Client: Which surface does this minibinder cover on YkuV, a thiol-disulfide oxidoreductase from Paenibacillus larvae?

Target: MKNIFQTLRSLECWNGYQADVLENDSEHTFLYFWSVSCGYCKEILPAIQSFYEEMKNQVNVVGVHVPICEEDLDVSGIDKVILSHKIVTPILLDHHHDLFAIFQMGFLPSFVLIHTSEDVVDKHIGYEHVQDWLAHLHSILAPVKSGN

Starting binder: GLEDLRESAAKNADNRAPYRLRILHLDEDGDILAAPIFLVPEEEVDDLVAELQAIAEEDPDRYRFVPPSRRPN

Predicted structure:
Amino acid sequence: MKNIFQTLRSLECWNGYQADVLENDSEHTFLYFWSVSCGYCKEILPAIQSFYEEMKNQVNVVGVHVPICEEDLDVSGIDKVILSHKIVTPILLDHHHDLFAIFQMGFLPSFVLIHTSEDVVDKHIGYEHVQDWLAHLHSILAPVKSGN
Amino acid sequence: GLEDLRESAAKNADNRAPYRLRILHLDEDGDILAAPIFLVPEEEVDDLVAELQAIAEEDPDRYRFVPPSRRPN
């Protein structure tokens, strides 16, 4: 049952962004799942922001905040971490895990690359080897240079 | 350890199951590093609670059990 984009569009967006969370008409959307209380999640955020700055014309990059404890539901706490960690991507608030549960990952941080057809192209669970995995996605998504 | 819990959580991540269980993995200062998240049907809750509570009781400096919650439908 493919209802990823319906679920994604049903979620509240964090107030720091005014634009549609799908900022361009790319055929691919990259979701990163994280939480403000998750220490390992915060360690990988700089890598994700760098990936966004390089790839934002080839992929929609969207953060999905997934509470792991009651304190994670506090929007002012979410505001603080987004600002202090300089998160520049759109952020969806997945307070009830509706989007996160679709991908059956059970852990944060987690990442999925999806196509507009709702095919899951790739996913990565956990904080280990995230830089290597992002480099792999970059190779899939970057324009291919002719004659290489 | 944490790796075993992550594998178990991935196997118990039924997106239609209404109950959410978590076990918090803590650093040396007691701050949360990660939390394997289980999504299970009602009939599996009691056994999983007992298992996660036992893990947290055996190593309370590294793990904290969070009581189960029901997701909205």

Consultant: It covers the target's Ser37 to Tyr40, Ile68, and much of the stretch from His96 to Phe107. The binder's second strand lies across this surface, while its first helix reaches the target's Phe107 and Glu128. Structures and outcomes alike come from computation, not experiment.

Client: Each round is compared with the reference, the best design so far. What do L48V and P68D do in the first?

Consultant: Computed binding goes down sharply. Neither binder position, Leu48 in the second helix or Pro68 in a loop, has a steady target contact, and the variant has no reliable pose. The contacts don't explain the loss.

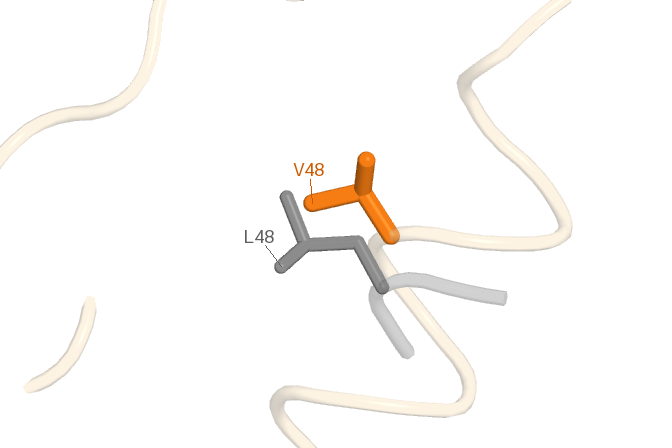
L48V, with no target residue near enough to draw; close-ups show old side chains in gray, new ones in orange and target residues in blue. These views use one predicted model apiece and draw its polar contacts as dashes; the description keeps to bonds found in a majority of the models.

Client: And L2P?

Consultant: Predicted affinity falls steeply. Leu2, in the binder's first helix, rests against the target's Phe107, and with proline no dependable complex emerges. Losing that hydrophobic contact or altering the helix's start could be responsible.

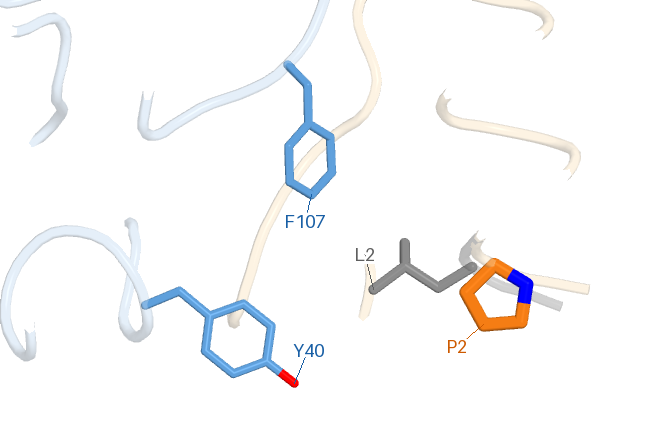
L2P beside the target's Tyr40 and Phe107.

Client: What about R6M, in the same helix?

Consultant: It is computed to be strongly unfavorable. Arg6 packs against the target's Phe107, hydrogen-bonds to the Ile125 backbone and forms a salt bridge with Glu128. The variant's placement is uncertain, but methionine cannot reproduce those polar links, which probably matters.

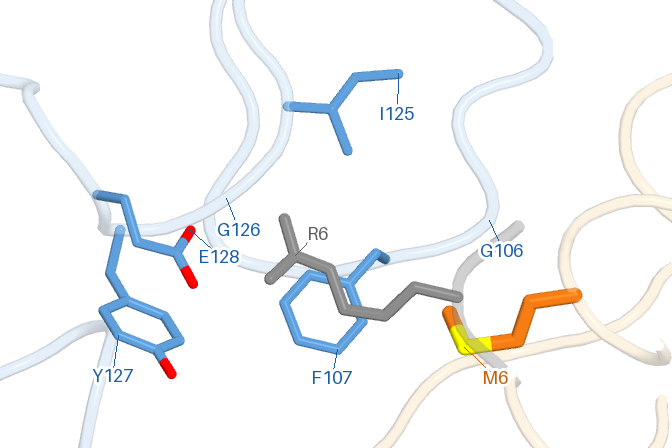
R6M laid onto the earlier pose, near the target's Phe107, Ile125 and Glu128.

Client: How do N15M and L33V fare together?

Consultant: Computed binding drops a long way. The binder's loop residue Asn15 touches the target's Ala101 and Ile102, while its strand residue Leu33 lies against Tyr40 and makes backbone hydrogen bonds with Gly39 and Tyr40. Without a trustworthy new pose, neither mutation can be singled out.

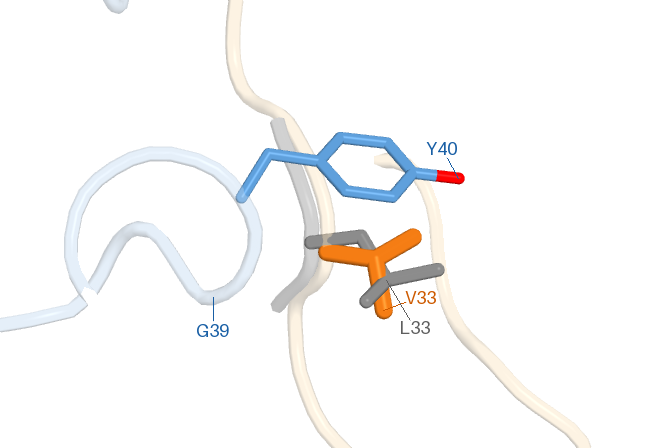
L33V laid onto the earlier pose, beside the target's Gly39 and Tyr40.

Client: What happens with P36A, in the second strand?

Consultant: Predicted affinity rises, and this becomes the reference. Pro36 packs against the target's Phe107, whereas alanine only grazes it and Gly106. However, the binder's Ala35 gains a backbone hydrogen bond with the target's Leu108, and Ile32 reaches Ile68, although a few contacts elsewhere go. Removing proline's constraint may let the strand settle against the target.

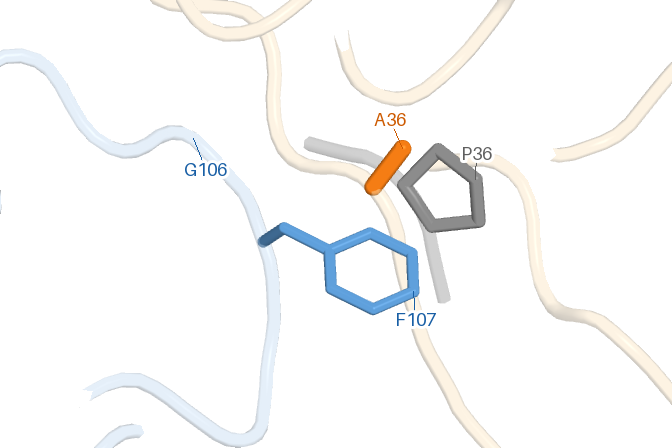
P36A beside the target's Gly106 and Phe107.

Client: And I32F, in the loop before that strand?

Consultant: It is computed to be highly unfavorable. Ile32 touches the target's Ser37 and Ile68 and bonds to Gly39 backbone to backbone. Phenylalanine keeps all that and adds Cys38 and Cys69, but the binder's Leu33 loses its own bond to Gly39. The bulky ring may shift the strand's entry, costing more than the extra packing returns.

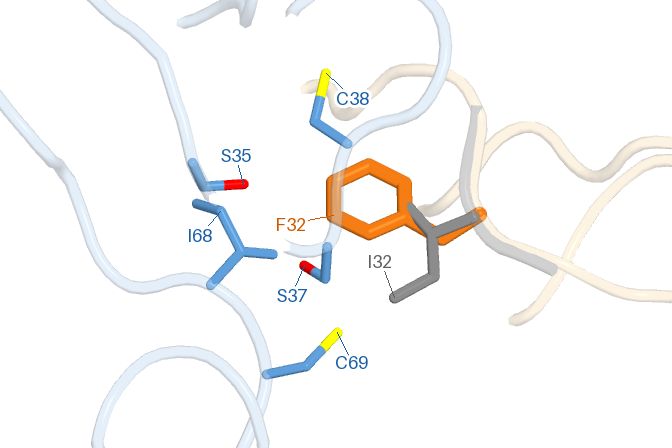
I32F among the target's Ser37, Cys38, Ile68 and Cys69.

Client: What about R20H with I32V?

Consultant: Computed binding goes down. In the binder's first strand, histidine preserves Arg20's packing and hydrogen bond with the target's His97. Val32 keeps the Gly39 bond but no longer packs against Ser37 or Ile68, making it the likelier, though unproven, cause.

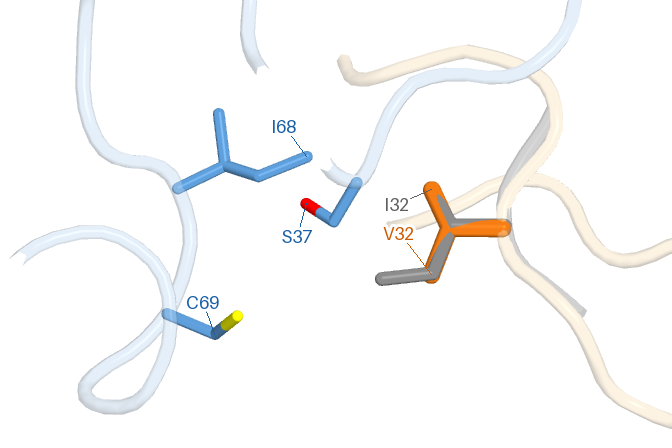
I32V near the target's Ser37, Ile68 and Cys69.

Client: And I32Q with A35N?

Consultant: Predicted affinity falls sharply. The binder's Ile32 and Ala35 both lean on the target's Ile68, and the variant cannot be placed reliably. Polar amides plausibly suit that hydrophobic side chain poorly.

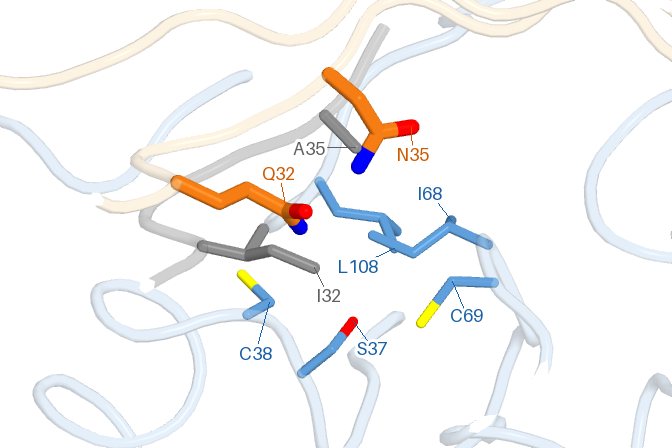
I32Q and A35N near the target's Ser37, Ile68 and Leu108.

Client: How about A13Q with I32P?

Consultant: The pair is computed to be favorable and joins the reference. The binder's loop residue Ala13 only packs against the target's Gln104; glutamine adds a hydrogen bond to it involving backbone, and touches Gly106. Pro32 retains isoleucine's contacts with Ser37, Ile68 and Gly39, perhaps while stiffening the loop. Either mutation could supply the gain.

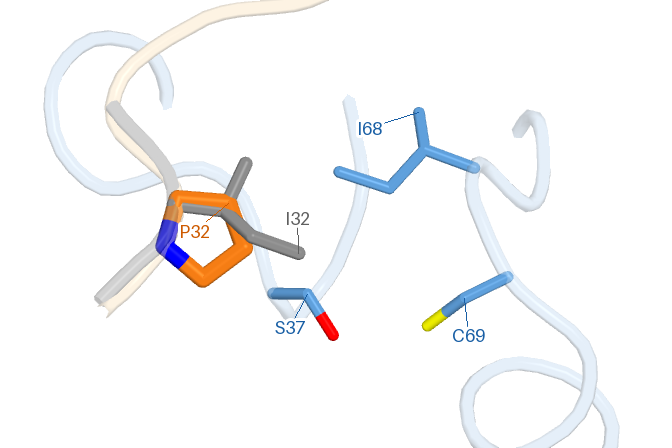
I32P beside the target's Ser37, Ile68 and Cys69.

Client: What follows from R22Y and P32E?

Consultant: Computed binding goes down. Tyr22, in the binder's first strand, keeps arginine's contact with the target's Ile68 and adds packing and a hydrogen bond with His97. Glu32 loses Ser37 and brings a charge beside Ile68, which may outweigh those additions.

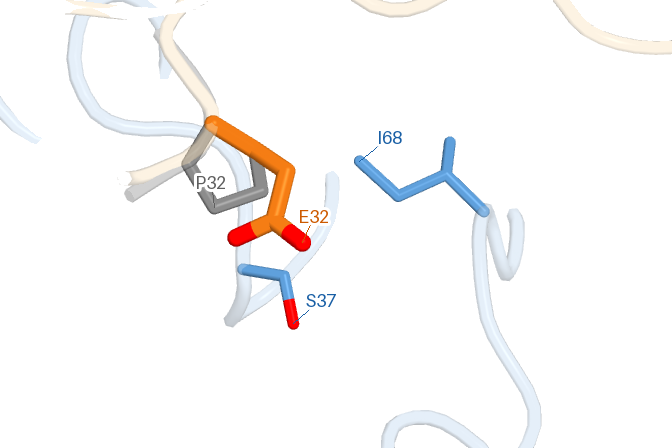
P32E near the target's Ser37 and Ile68.

Client: And R20T with L33Q?

Consultant: Predicted affinity is essentially unchanged, so the reference stays. Thr20 still touches the target's His97 but gives up arginine's hydrogen bonds to it and the His95 backbone, plus a salt bridge with Glu70. Gln33 maintains the Tyr40 packing and both backbone bonds. Arg20's polar links look dispensable, unless the mutations offset each other.

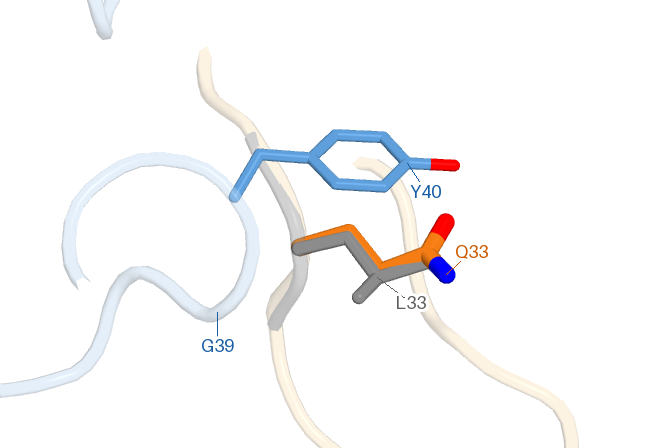
L33Q beside the target's Gly39 and Tyr40.

Client: What does R6P do?

Consultant: It is computed to be unfavorable. Arginine's contacts with the target's Phe107, Ile125 and Glu128 all vanish, and proline makes no steady replacement. Lacking a backbone NH, it may also disturb the helix.

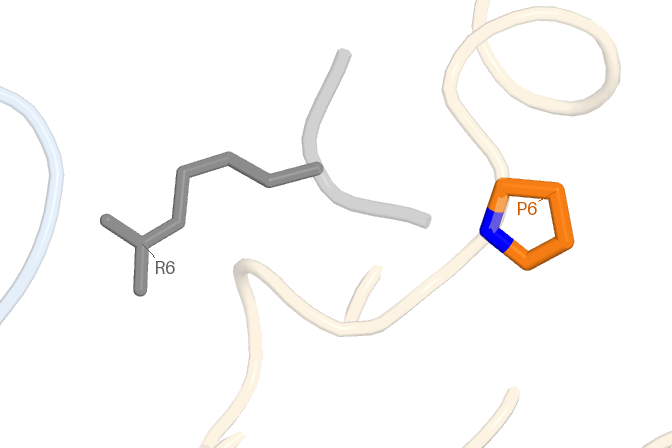
R6P, with the old binder laid onto the new pose and no target residue near enough to draw.

Client: And R6L?

Consultant: Predicted affinity falls. Leucine suits a helix and still meets the target's Phe107, but loses Ile125 and Glu128. Alongside methionine and proline, this suggests the position needs arginine's reach and charged tip.

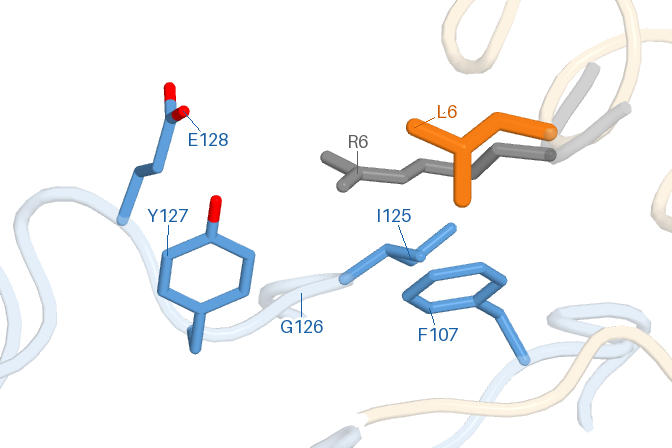
R6L near the target's Phe107, Ile125 and Glu128.

Client: What about A10G with R71T?

Consultant: Computed binding holds about level, and neither is kept. In the binder's first helix, alanine and glycine both merely brush the target's Gln104 and Met105. In the tail, Thr71 loses arginine's salt bridge with the target's Asp98 and hydrogen bond to the His96 backbone. Those links may be too exposed to contribute much.

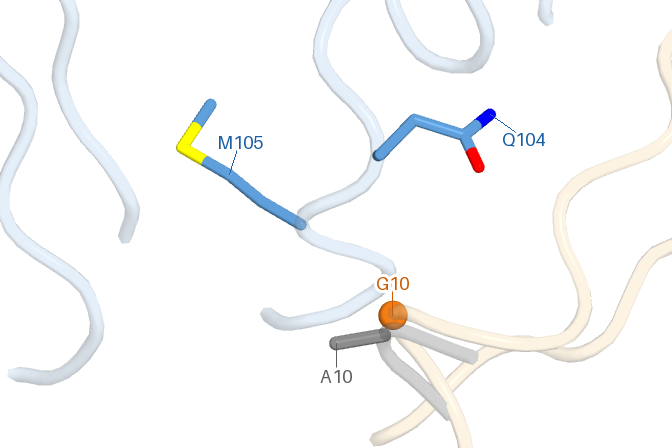
A10G near the target's Gln104 and Met105.

Client: How does the round with N15P and A36M go?

Consultant: Computed binding goes up, and both enter the reference. Pro15 touches the target's Ala101 as asparagine does. Met36 packs against Phe107, which alanine only skims, while the binder's Leu2 leaves it. Methionine may cover the ring without restricting the strand as proline would, though Pro15 could also help by steadying its loop.

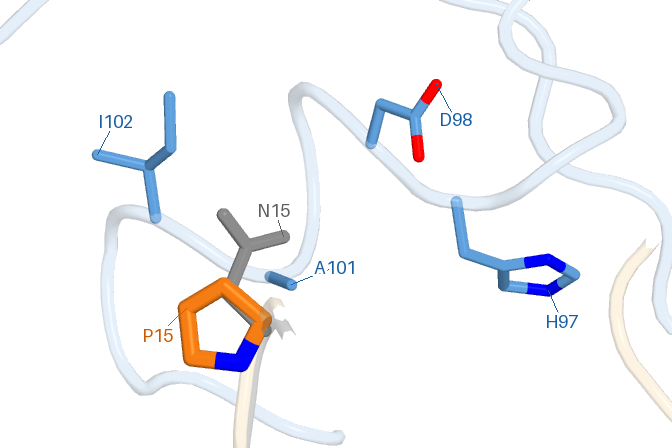
N15P near the target's His97, Asp98, Ala101 and Ile102.

Client: And M36E with I37Q?

Consultant: Together they are computed to be very unfavorable. Glu36 still touches the target's Phe107, but carries a charge. Gln37 keeps the Gly106 backbone bond and hydrogen-bonds to His97, yet loses isoleucine's packing with Phe100 and Leu108. The binder's Arg6 also lets go of Phe107, Ile125 and Glu128. This hydrophobic patch seems ill suited to polar replacements.

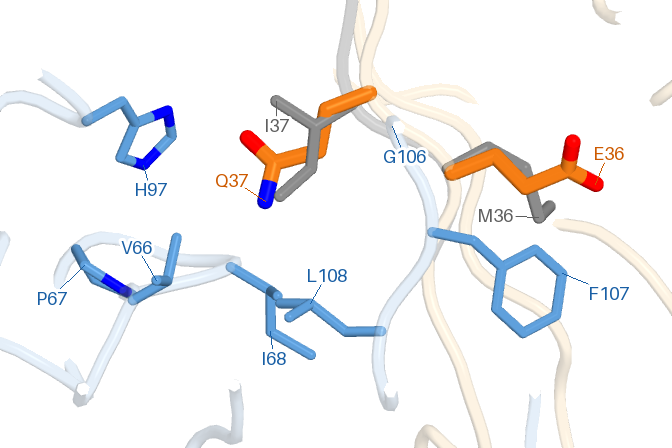
M36E and I37Q near the target's His97, Gly106, Phe107 and Leu108.

Client: What about R20V with L39F?

Consultant: Predicted affinity rises, giving a new reference. Val20 sheds arginine's hydrogen bonds but still packs against the target's His97. In the binder's second strand, Phe39 keeps leucine's contacts with His97 and Ala101 and adds Phe100. Broader aromatic packing is a plausible reason, though neither mutation is tested alone.

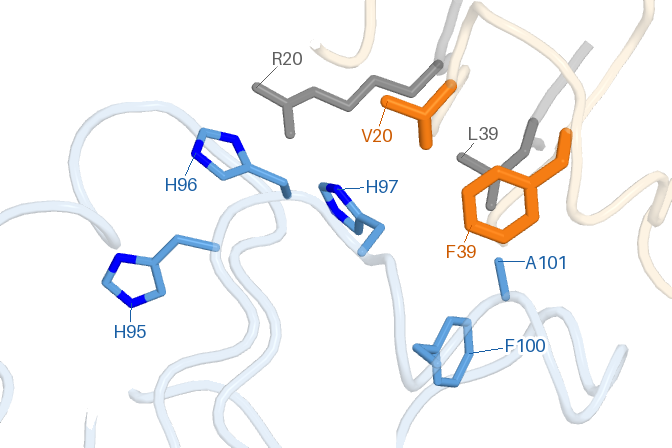
R20V and L39F near the target's His97, Phe100 and Ala101.

Client: And L24Y with P72E?

Consultant: Computed binding goes down. Tyr24, in the binder's first strand, keeps leucine's packing with the target's Ile68 and adds a hydrogen bond to its backbone. In the tail, Glu72 trades proline's packing against the target's His96 for a hydrogen bond. The binder's Pro32 also loses Ser37, so the new bonds apparently fail to repay the lost packing.

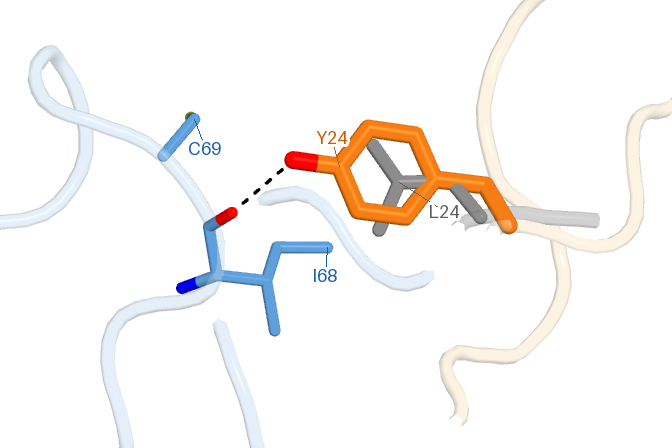
L24Y beside the target's Ile68 and Cys69.

Client: What does A34P do?

Consultant: Predicted affinity falls steeply. The binder's Ala34 touches the target's Phe107, and proline leaves no credible pose. It may distort the strand between Leu33 and Ala35, both of which bond to the target's backbone.

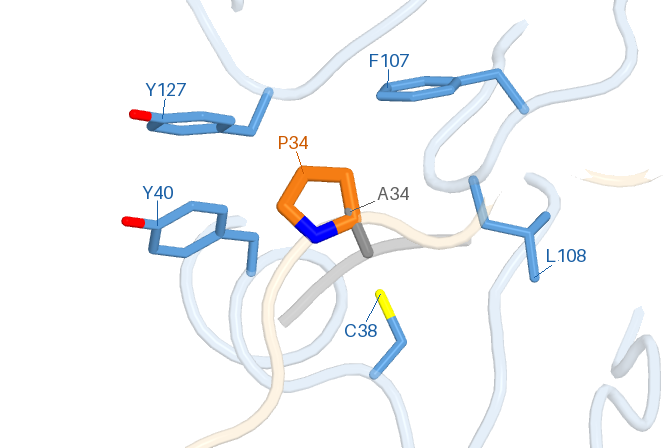
A34P among the target's Tyr40, Phe107, Leu108 and Tyr127.

Client: Which design comes out best overall?

Consultant: The one carrying A13Q, N15P, R20V, I32P, L39F and methionine in place of Pro36. Its predicted binding is far stronger than the start's, and its interface is modelled with confidence.

Final binder: GLEDLRESAAKNQDPRAPYVLRILHLDEDGDPLAAMIFFVPEEEVDDLVAELQAIAEEDPDRYRFVPPSRRPN

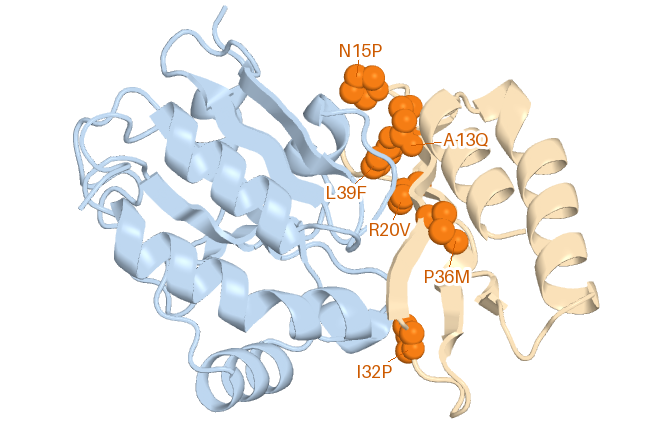
The final complex, with the target pale blue, the binder pale orange and side chains that differ from the start as orange spheres.

Client: So what does this target want from a binder?

Consultant: The predictions favor a loop and strand whose positions 32, 33, 35 and 37 make backbone hydrogen bonds to the target's Gly39, Tyr40, Leu108 and Gly106. Around these, they favor nonpolar side chains: proline or isoleucine at 32 and alanine at 35 against Ile68, methionine at 36 against Phe107, and isoleucine at 37 and phenylalanine at 39 against Phe100. The binder's Arg6 should stay, bridging to the target's Glu128, and glutamine suits position 13, whereas the arginines at 20 and 71 seem replaceable. Much of this rests on paired mutations.

The predictions argue against proline at binder positions 2, 6, 34 and 36, a bulky aromatic at 32, and polar side chains facing the hydrophobic patches, even when these add a hydrogen bond.